The target is an Arm DNA-binding domain-containing protein from Bacteroidota: MLEKNLSLNFFLKGSKKDSNSRYVYLRITIDGICKETSISYKWDLTRWNQKSERAIGNKEDAKILNLHLDSIVSKIHQYKLVLLNTDKTLSIEPLMNFIKGNSEEKPRVLVEFQKHNDEMLKLVPREFAPATHKRYVTARSHVAEFIQRKYKRDDFELRELNYEFIVSYELDMQIKTAH

The starting binder is a nanobody: EVQLLESGGGLVQAGDSLRLSCAASGRPISDYSMGWFRQAPGKEREFVAAILRNFGSTYYADSVKGRFTISRDNAKNTVYLQMNSLKPEDTAIYYCAALSSLSLLSLLKPDGYDYWGQGTQVTVSS

Structure prediction before any mutation:
């Protein structure tokens, strides 16, 4: 009996027309719905066998790539088994999220702050005064400016927050903020 | 940029086990392939183990294969090296390193890594 729902295919895809260097991609098909993602590693197209969907040769980099591709397939099948054991169905978007190296969300400080402010706005004026929402918008802006000023970054992941961050932010607000 | 700090080194006896930790700050370790290297006195820094950025495939030097295990915990932003059945020849300063390159050959070479920890001493007495 043919495999019913899941197909996995590795292939090379490139942005450079004048070189043999490409990126290794994975194509996933579930019930006719198809999506592709990069596995983020470069490879020489002359050292690739598309029939086997694997690197050619005995050099260490080819062995490393082929072991990596085998590991990805194994982890996807383990993921599928977990879903079966928890009575969940296999669908393309959750699998794509798993494959992108991200089986967990990576919540970011400013993104979560914005979600909070947006939810608060939905409850204005019944649950919150308009001025209260405006104060939270301003607070988010101060955090964003601090992150950019101190760390030269757009945002922080929540798991990166530590005591040093909080102390530095409090000091920065005392020095920089005028009411 | 990522900052790396190794811990867990020390003096142990042959046959003992030891676990090294490499705590990262500044950037998530999920952005990097991670490696462990070691340097014995008077010798060049040599590859010990590596874990790839995506899906966590692992590679080991032949001298440690079967005895050492590299792992990562993205939630704790930490890479580990579990060292079992330690031998006097495992005595070295152990370094954690992060590789942002997509080149698989760079994974095994110290000069391919972008960021390094300060190192932690492991001494195995006979």
């Amino acid at each position: 009996m043919l495999e019913k729902n899941l197909s996995l295919n590795f292939f090379l895809k490139g942005s450079k027309k004048d070189s043999n260097s490409r990126y290794v991609y994975l194509r996933i098909t579930i019930d006719g719905i198809c999506k592709e993602t990069s596995i983020s590693y470069k490879w020489d197209l002359t050292r690739w066998n598309q029939k086997s969907e694997r690197a050619i040769g005995n050099k260490e980099d080819a062995k490393i790539l082929n072991l990596h591709l085998d590991s990805i397939v194994s982890k996807i099948h383990q993921y599928k088994l977990v879903l079966l054991n928890t009575d969940k169905t296999l669908s393309i978007e959750p699998l794509m999220n798993f494959i992108k190296g991200n089986s967990e969300e990576k919540p970011r400080v400013l993104v979560e702050f914005q979600k909070h402010n947006d939810e608060m706005l939905k409850l204005v004026p019944r649950e919150f005064a308009p001025a209260t929402h405006k104060r939270y918008v301003t607070a988010r802006s101060h955090v964003a400016e601090f992150i950019q000023r101190k760390y030269k970054r757009d945002d922080f992941e929540l798991r990166e927050l530590n005591y040093e961050f909080i102390v530095s932010y409090e000091l920065d607000m005392q020095i920089k903020t005028a009411h | 940029e990522v900052q790396l700090l190794e811990s867990g080194g020390g003096l142990v006896q042959a046959g003992d086990s030891l676990r090294l930790s490499c705590a990262a700050s500044g950037r998530p370790i999920s952005d990097y392939s991670m490696g462990w290297f070691r340097q014995a006195p008077g010798k060049e820094r040599e590859f010990v183990a590596a874990i790839l950025r995506n899906f966590g495939s692992t590679y080991y030097a032949d001298s440690v294969k079967g005895r050492f295990t590299i792992s990562r915990d993205n939630a704790k932003n930490t890479v580990y090296l579990q060292m079992n059945s330690l031998k006097p020849e495992d005595t070295a300063i152990y370094y954690c390193a992060a590789l942002s390159s997509l080149s698989l050959l760079s994974l095994l070479k110290p000069d391919g890594y972008d960021y390094w920890g300060q190192g932690t001493q492991v001494t195995v007495s006979s």

The site of interest includes a target helix running from Glu60 to Lys75, a strand bearing Tyr41 and Trp43, and the segment from Ile99 to Lys106. Residues are numbered sequentially along each chain rather than by an antibody scheme. All structures and binding effects here are computed, not measured, and may be mistaken. The starting nanobody, whose binding loops are CDR1, CDR2 and CDR3, has no reliable placement on the target.

## Mutant 1

Binder Ser33 to Ala, in CDR1, ranks lower for predicted binding than the starting design. The swap removes a hydroxyl, but neither version docks reliably, so no particular contact explains the loss.

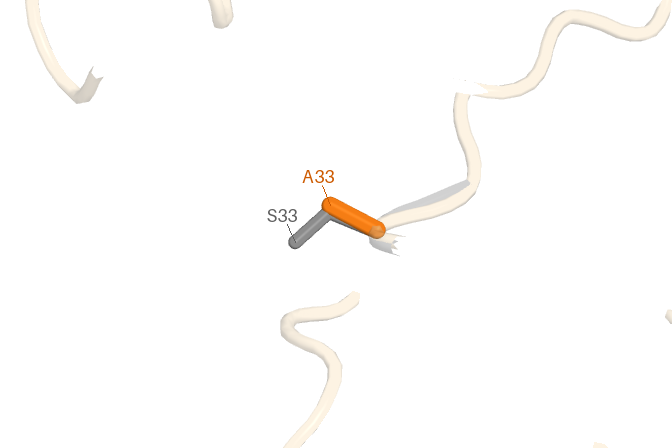
Binder Ser33 to Ala is shown with the old side chain gray and the new orange; target residues, blue in other close-ups, are too distant to appear. In every panel, a dashed line is a polar contact in that particular model; a bond that most other predictions lack is treated as absent in the text.

## Mutant 2

Applied to the starting design, Gly26 to Leu in CDR1 and Leu52 to Ala in CDR2 are predicted to disfavor binding. One loop gains hydrophobic bulk while the other loses it. The placement stays uncertain, and the two effects cannot be separated.

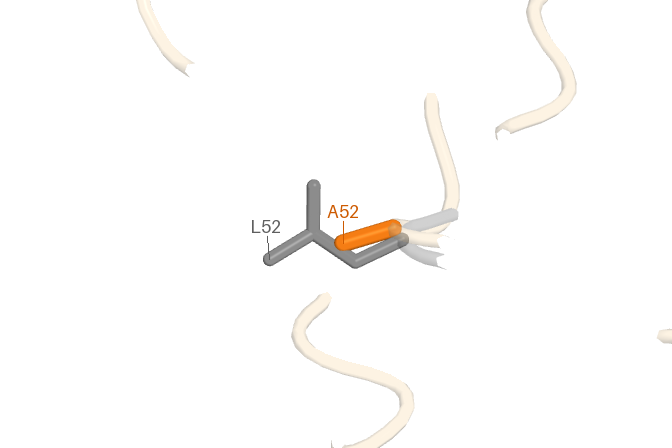
Binder Leu52 to Ala is overlaid, with no target residue near enough to draw.

## Mutant 3

With Ser33 to Asp and Phe55 to Pro installed, the binder is expected to be inferior to the start. Asp adds negative charge to CDR1, while Pro removes an aromatic ring from CDR2 and restricts its backbone. No dependable contacts show which matters.

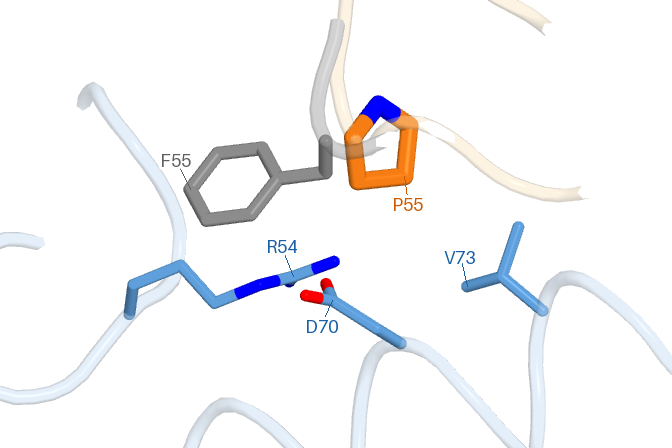
Binder Phe55 to Pro is overlaid near target Arg54, Asp70 and Val73.

## Mutant 4

Compared with the start, Phe55 to Asn with Leu105 to Arg ranks lower for predicted binding. Hydrophobic side chains in CDR2 and CDR3 become polar, but the complex is too uncertain to suggest a cause.

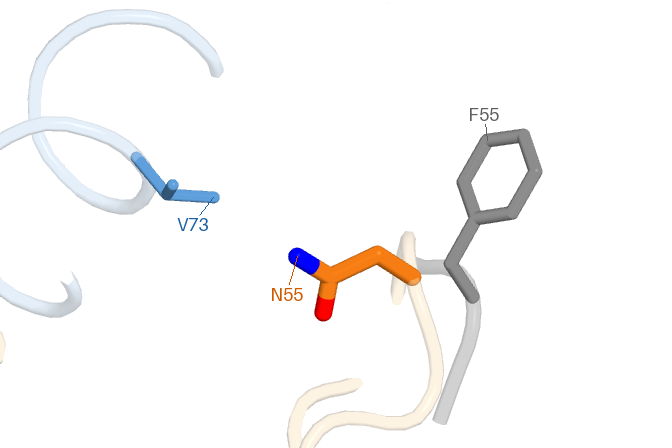
Binder Phe55 to Asn is overlaid near target Val73.

## Mutant 5

Leu107 to Phe and Leu108 to Ile, applied to the starting CDR3, are computed to disfavor binding. Both swaps change shape while keeping hydrophobic character, and the binder still finds no definite position.

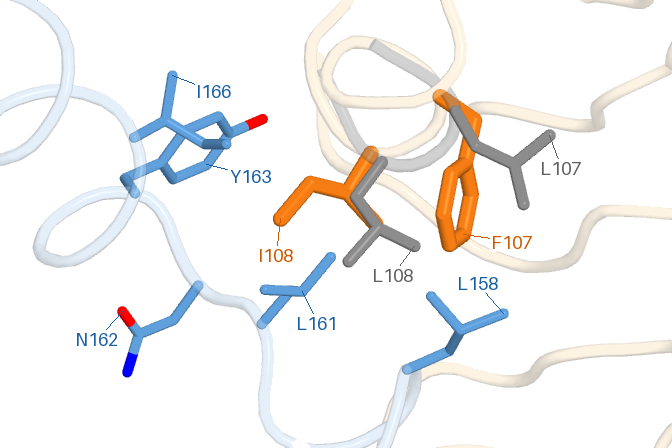
Binder Leu107 to Phe and Leu108 to Ile are overlaid near target Leu158, Leu161, Tyr163 and Ile166.

## Mutant 6

With Leu52 to Thr alone, the nanobody is predicted to be a poorer binder. Thr is shorter and more polar than Leu, so this CDR2 position may prefer hydrophobic bulk, although no trustworthy structure confirms it. The start remains the best design so far.

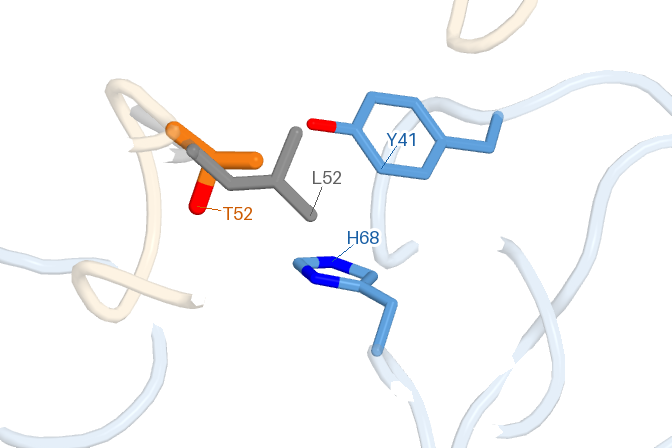
Binder Leu52 to Thr appears beside target Tyr41 and His68.

## Mutant 7

Set against the start, Leu105 to Ser in CDR3 ranks higher for predicted binding. The binder now takes a defined position, with Ser105 just grazing target Asp61. A hydroxyl plausibly suits this acidic neighbor better than a hydrocarbon, which cannot replace the water it displaces from a carboxylate. Ser105 is carried forward.

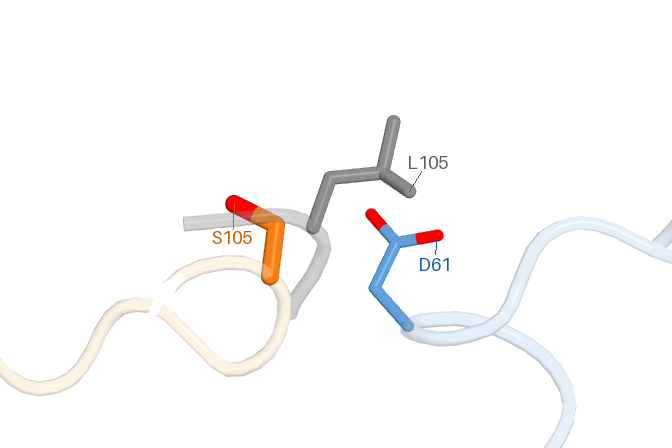
Binder Leu105 to Ser appears beside target Asp61.

## Mutant 8

Applied to the best design so far, Gly56 to Arg in CDR2 is predicted to disfavor binding strongly. Gly56 makes glancing contact with target Lys75, and with Arg the defined placement is lost. Crowding, repulsion between positive charges or the loss of glycine's backbone freedom could each be responsible.

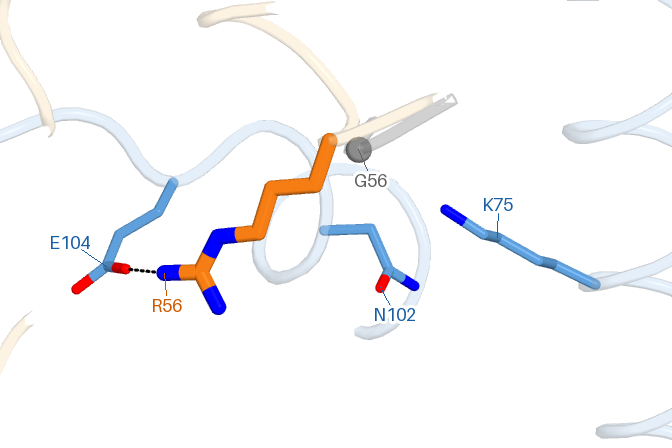
Binder Gly56 to Arg appears with target Lys75, Asn102 and Glu104.

## Mutant 9

With Phe55 to Leu and Ser57 to Thr in CDR2, the binder is expected to be far inferior to the best design so far. Phe55 rests against target His68, Ile72, Ile99, Asn102 and Ser103, and its backbone hydrogen-bonds to Lys75 and Asn102. Binder Ser57 hydrogen-bonds to target His68 and Ser71. The mutant no longer docks reliably, perhaps because Leu cannot cover the surface the ring does, though neither swap is isolated.

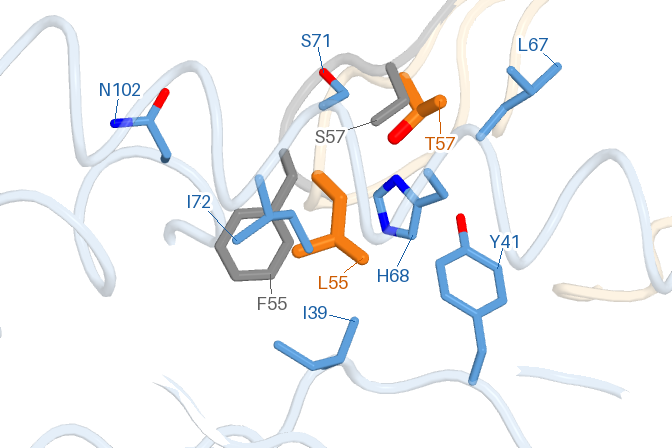
Binder Phe55 to Leu and Ser57 to Thr are overlaid near target His68, Ser71, Ile72 and Asn102.

## Mutant 10

Against the best design so far, Arg53 to Gly with Ser105 to Leu ranks far lower for predicted binding. Binder Arg53 and Ser105 only brush target Tyr41 and Asp61, respectively, yet the placement becomes uncertain. Undoing mutant 7 probably contributes, and Gly may also loosen CDR2.

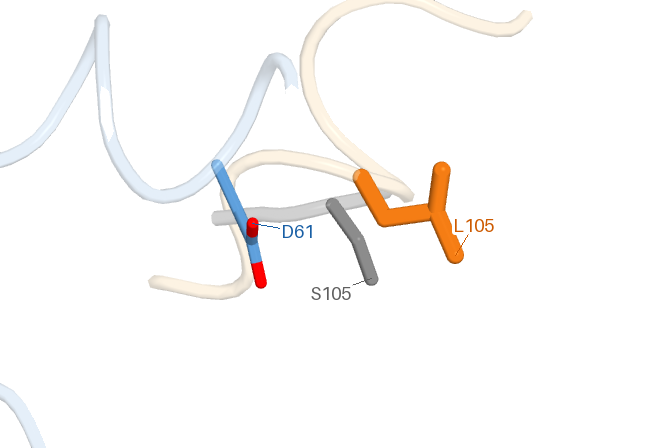
Binder Ser105 to Leu is overlaid near target Asp61.

## Mutant 11

Arg27 to Lys and Leu107 to Thr, applied to the best design so far, are computed to disfavor binding sharply. Arg27 in CDR1 has no lasting target contact, whereas Leu107 in CDR3 lies against target Ile64. The mutant has no settled position, and disruption of that hydrophobic pairing is the likelier, though unproven, cause.

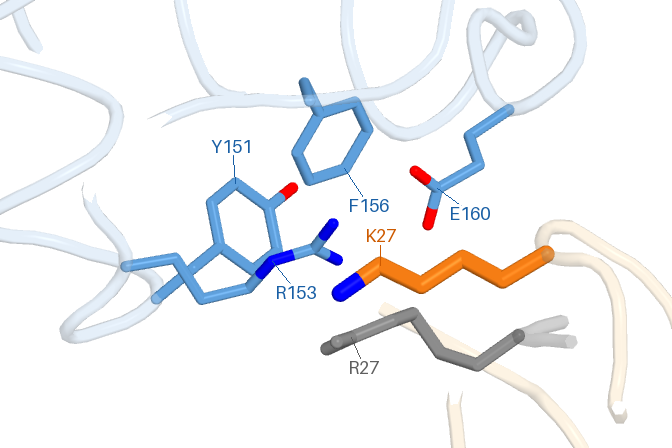
Binder Arg27 to Lys appears with target Tyr151, Arg153, Phe156 and Glu160.

## Mutant 12

With Leu104 to Trp and Leu107 to Ile in CDR3, the binder is predicted to be much poorer than the best design so far. Leu104 nestles among target Tyr41, Asp61 and Leu65, while binder Leu107 meets target Ile64. Reliable docking disappears after the swaps. The double ring of Trp may fit badly, or the branching of Ile may spoil the adjacent contact.

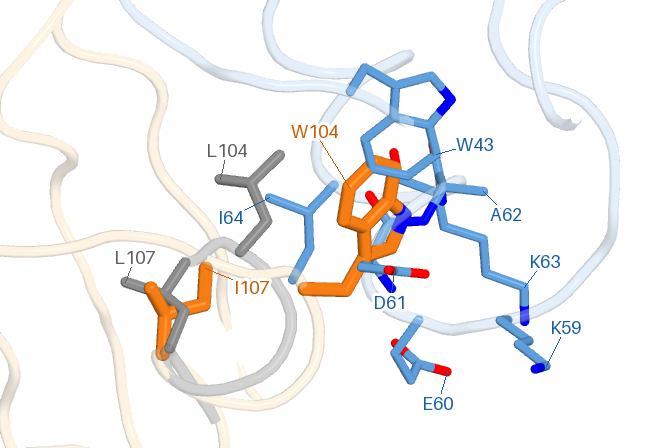
Binder Leu104 to Trp and Leu107 to Ile are overlaid near target Trp43, Glu60, Asp61 and Ile64.

## Mutant 13

Compared with the best design so far, Leu102 to Arg with Ser106 to Leu, both in CDR3, ranks higher for predicted binding. Leu102 touches only target Tyr41. Arg keeps that contact, reaches Ser40 and hydrogen-bonds to its backbone, and forms a salt bridge with target Glu104. Its own backbone pairs with that of target Lys42, and binder Asn54 gains a hydrogen bond to the backbone of target Ile39.

Arg seems to suit this spot because its long stem can pack while its charged tip finds polar partners. Binder position 106 makes no steady contact either way, but an indirect contribution is possible. Both swaps are kept.

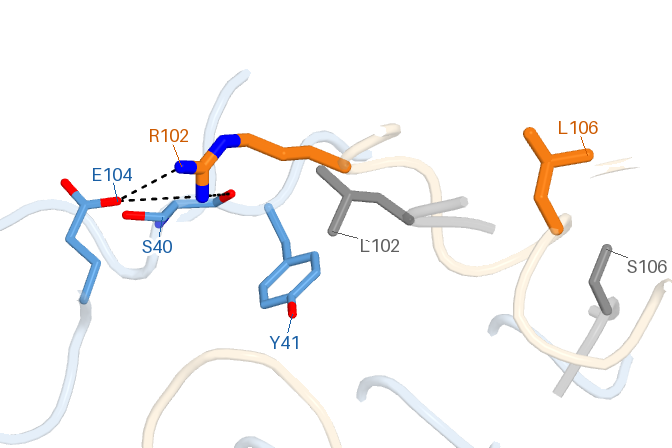
Binder Leu102 to Arg and Ser106 to Leu appear with target Ser40, Tyr41 and Glu104.

## Mutant 14

Applied to the best design so far, Leu52 to Ile and Tyr59 to Phe in CDR2 are predicted to disfavor binding. Leu52 spans target Tyr41 and His68, but Ile reaches only His68, and binder Asn54 loses its bond to target Ile39. Phe59 preserves the packing of Tyr against target Ile64 and Leu67. The contacts point toward position 52, although the missing hydroxyl may matter too.

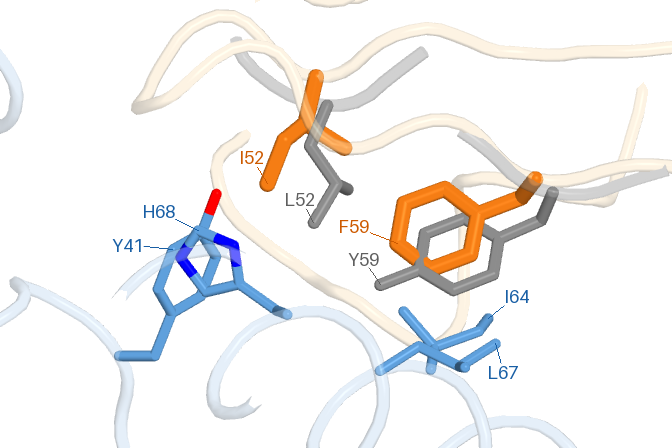
Binder Leu52 to Ile and Tyr59 to Phe appear with target Tyr41, Ile64, Leu67 and His68.

## Mutant 15

With Tyr59 to Gln and Ser105 to Arg installed, the binder is expected to be about equivalent to the best design so far. Gln keeps target Ile64 but loses Leu67, and Arg touches target Asp61 more lightly than Ser does here. The binder also shifts: its Arg53 meets target Tyr41, its Asn54 hydrogen-bonds to target Ser40, and its Arg102 trades target Tyr41 for Tyr23. Gains may offset losses, and neither swap is kept.

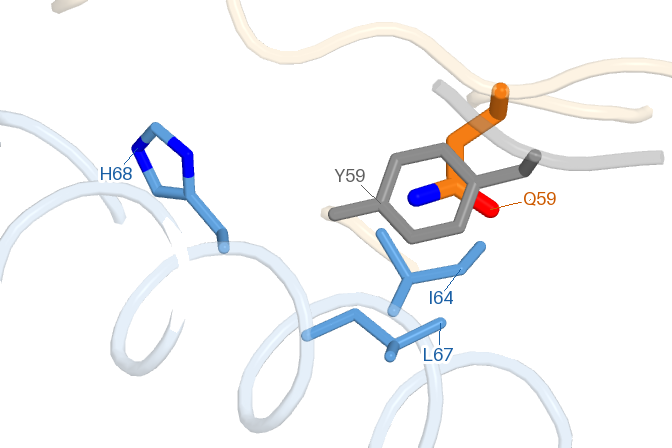
Binder Tyr59 to Gln appears with target Ile64, Leu67 and His68.

## Mutant 16

Against the best design so far, Asn54 to Ser with Ser57 to Thr ranks far higher for predicted binding. Ser54 gives up the bond to target Ile39 but touches Glu104 as well as Ser103. Where Ser57 engages only target His68, Thr also packs against Leu67 and hydrogen-bonds to Ser71. Meanwhile binder Leu52 loses target Tyr41, and binder Arg102 loses its bond to target Ser40.

Thr plausibly suits the helix by offering a methyl group alongside its hydroxyl. Its presence here suggests that losing Phe55 is the trouble in mutant 9, but the gain belongs to the pair, and both swaps are carried forward.

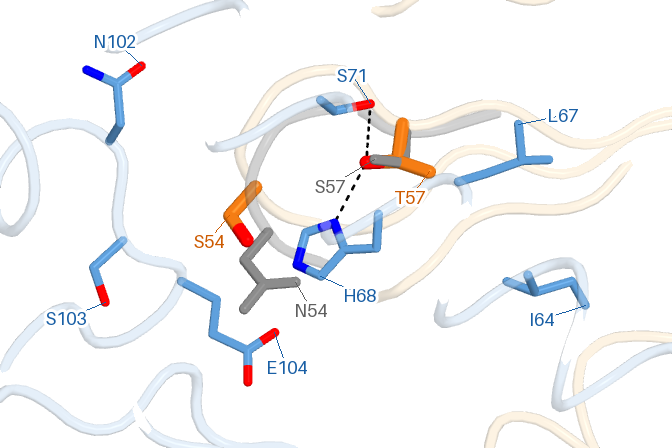
Binder Asn54 to Ser and Ser57 to Thr appear with target Leu67, His68, Ser71, Ser103 and Glu104.

## Mutant 17

Applied to the best design so far, Ser54 to Glu and Ser105 to Asp are predicted to be roughly neutral for binding. Glu54 keeps target Ser103, but target Glu104 loses its contacts with binder positions 53 and 54 and its salt bridge to Arg102, possibly through charge repulsion. Asp105 packs more fully against target Asp61 despite their like charges. The contacts do not clearly explain the tie, and both serines stay.

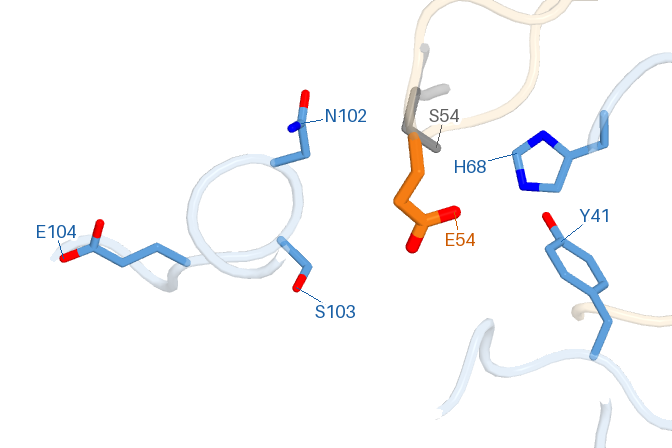
Binder Ser54 to Glu appears with target Tyr41, His68, Ser103 and Glu104.

## Mutant 18

With Leu104 to Tyr and Leu108 to Ile in CDR3, the binder is expected to be superior to the best design so far. Tyr keeps the contacts of Leu with target Tyr41, Asp61, Ile64 and Leu65, adds Trp43 and His68, and hydrogen-bonds to His68. A single ring with a polar tip may fit where the broader Trp of mutant 12 does not. Ile108, like Leu, rests on target Glu60, so Tyr is the likelier contributor, though it is not tested alone.

Elsewhere, binder Asp31 switches its salt bridge from target Arg108 to Arg159, which also comes close to the like-charged binder Arg27. Binder Ser30 replaces Arg53 against target Glu104, and binder Phe55 leaves target His68. Both swaps are kept.

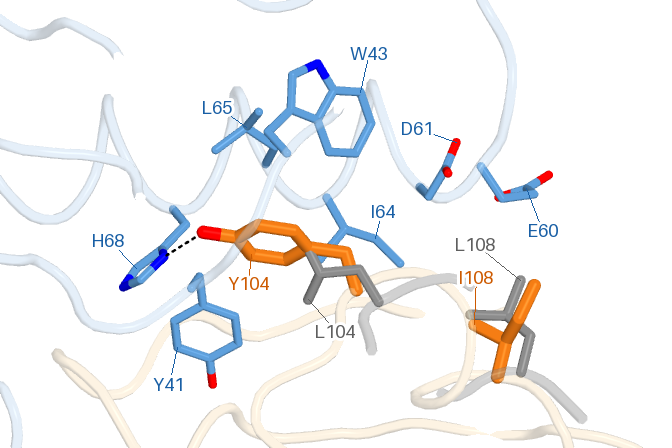
Binder Leu104 to Tyr and Leu108 to Ile appear with target Tyr41, Trp43, Glu60, Ile64 and His68.

## What the target wants

Mutant 18 is the best design overall: EVQLLESGGGLVQAGDSLRLSCAASGRPISDYSMGWFRQAPGKEREFVAAILRSFGTTYYADSVKGRFTISRDNAKNTVYLQMNSLKPEDTAIYYCAALSSRSYSLLIKPDGYDYWGQGTQVTVSS

It carries Asn54 to Ser, Ser57 to Thr, Leu102 to Arg, Leu104 to Tyr, Leu105 to Ser, Ser106 to Leu and Leu108 to Ile. Its interface is modelled with confidence, and its predicted binding ranks far above that of the start.

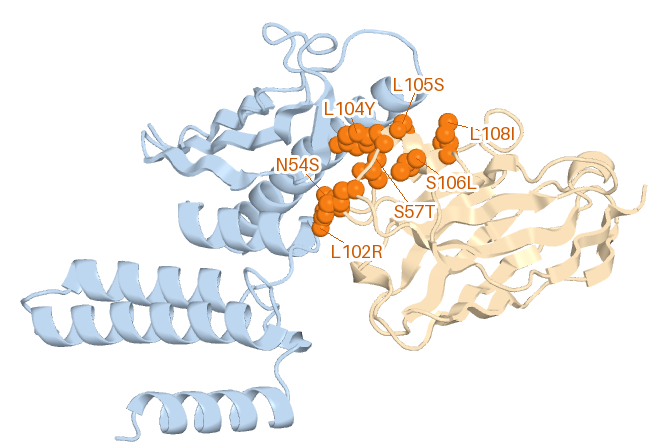
The final complex shows the target in pale blue, the binder in pale orange and the changed side chains as orange spheres.

The predictions favor a binder that grips the helix around target His68 with CDR2 and CDR3 together. In CDR2, they favor an aromatic Phe55 against target Ile72 and Ile99, Leu52 between target Tyr41 and His68, and small hydroxyl side chains at 54 and 57 to hydrogen-bond with target His68 and Ser71. Binder Tyr59 covers target Ile64 and Leu67 and hydrogen-bonds to Glu60.

In CDR3, they favor a long, charged Arg102 along target Ser40 and Tyr41, Tyr104 between the strand and helix, and a hydrophobic Leu107 on target Ile64. Binder position 105, beside target Asp61, appears to prefer a polar residue, with Ser the best supported.

The predictions argue against Leu at binder position 105, Arg at 56, Thr at 52 and Ala at 33. Replacing Phe55 or Leu107, or placing Trp at 104, also looks unfavorable, although that evidence comes only from paired swaps.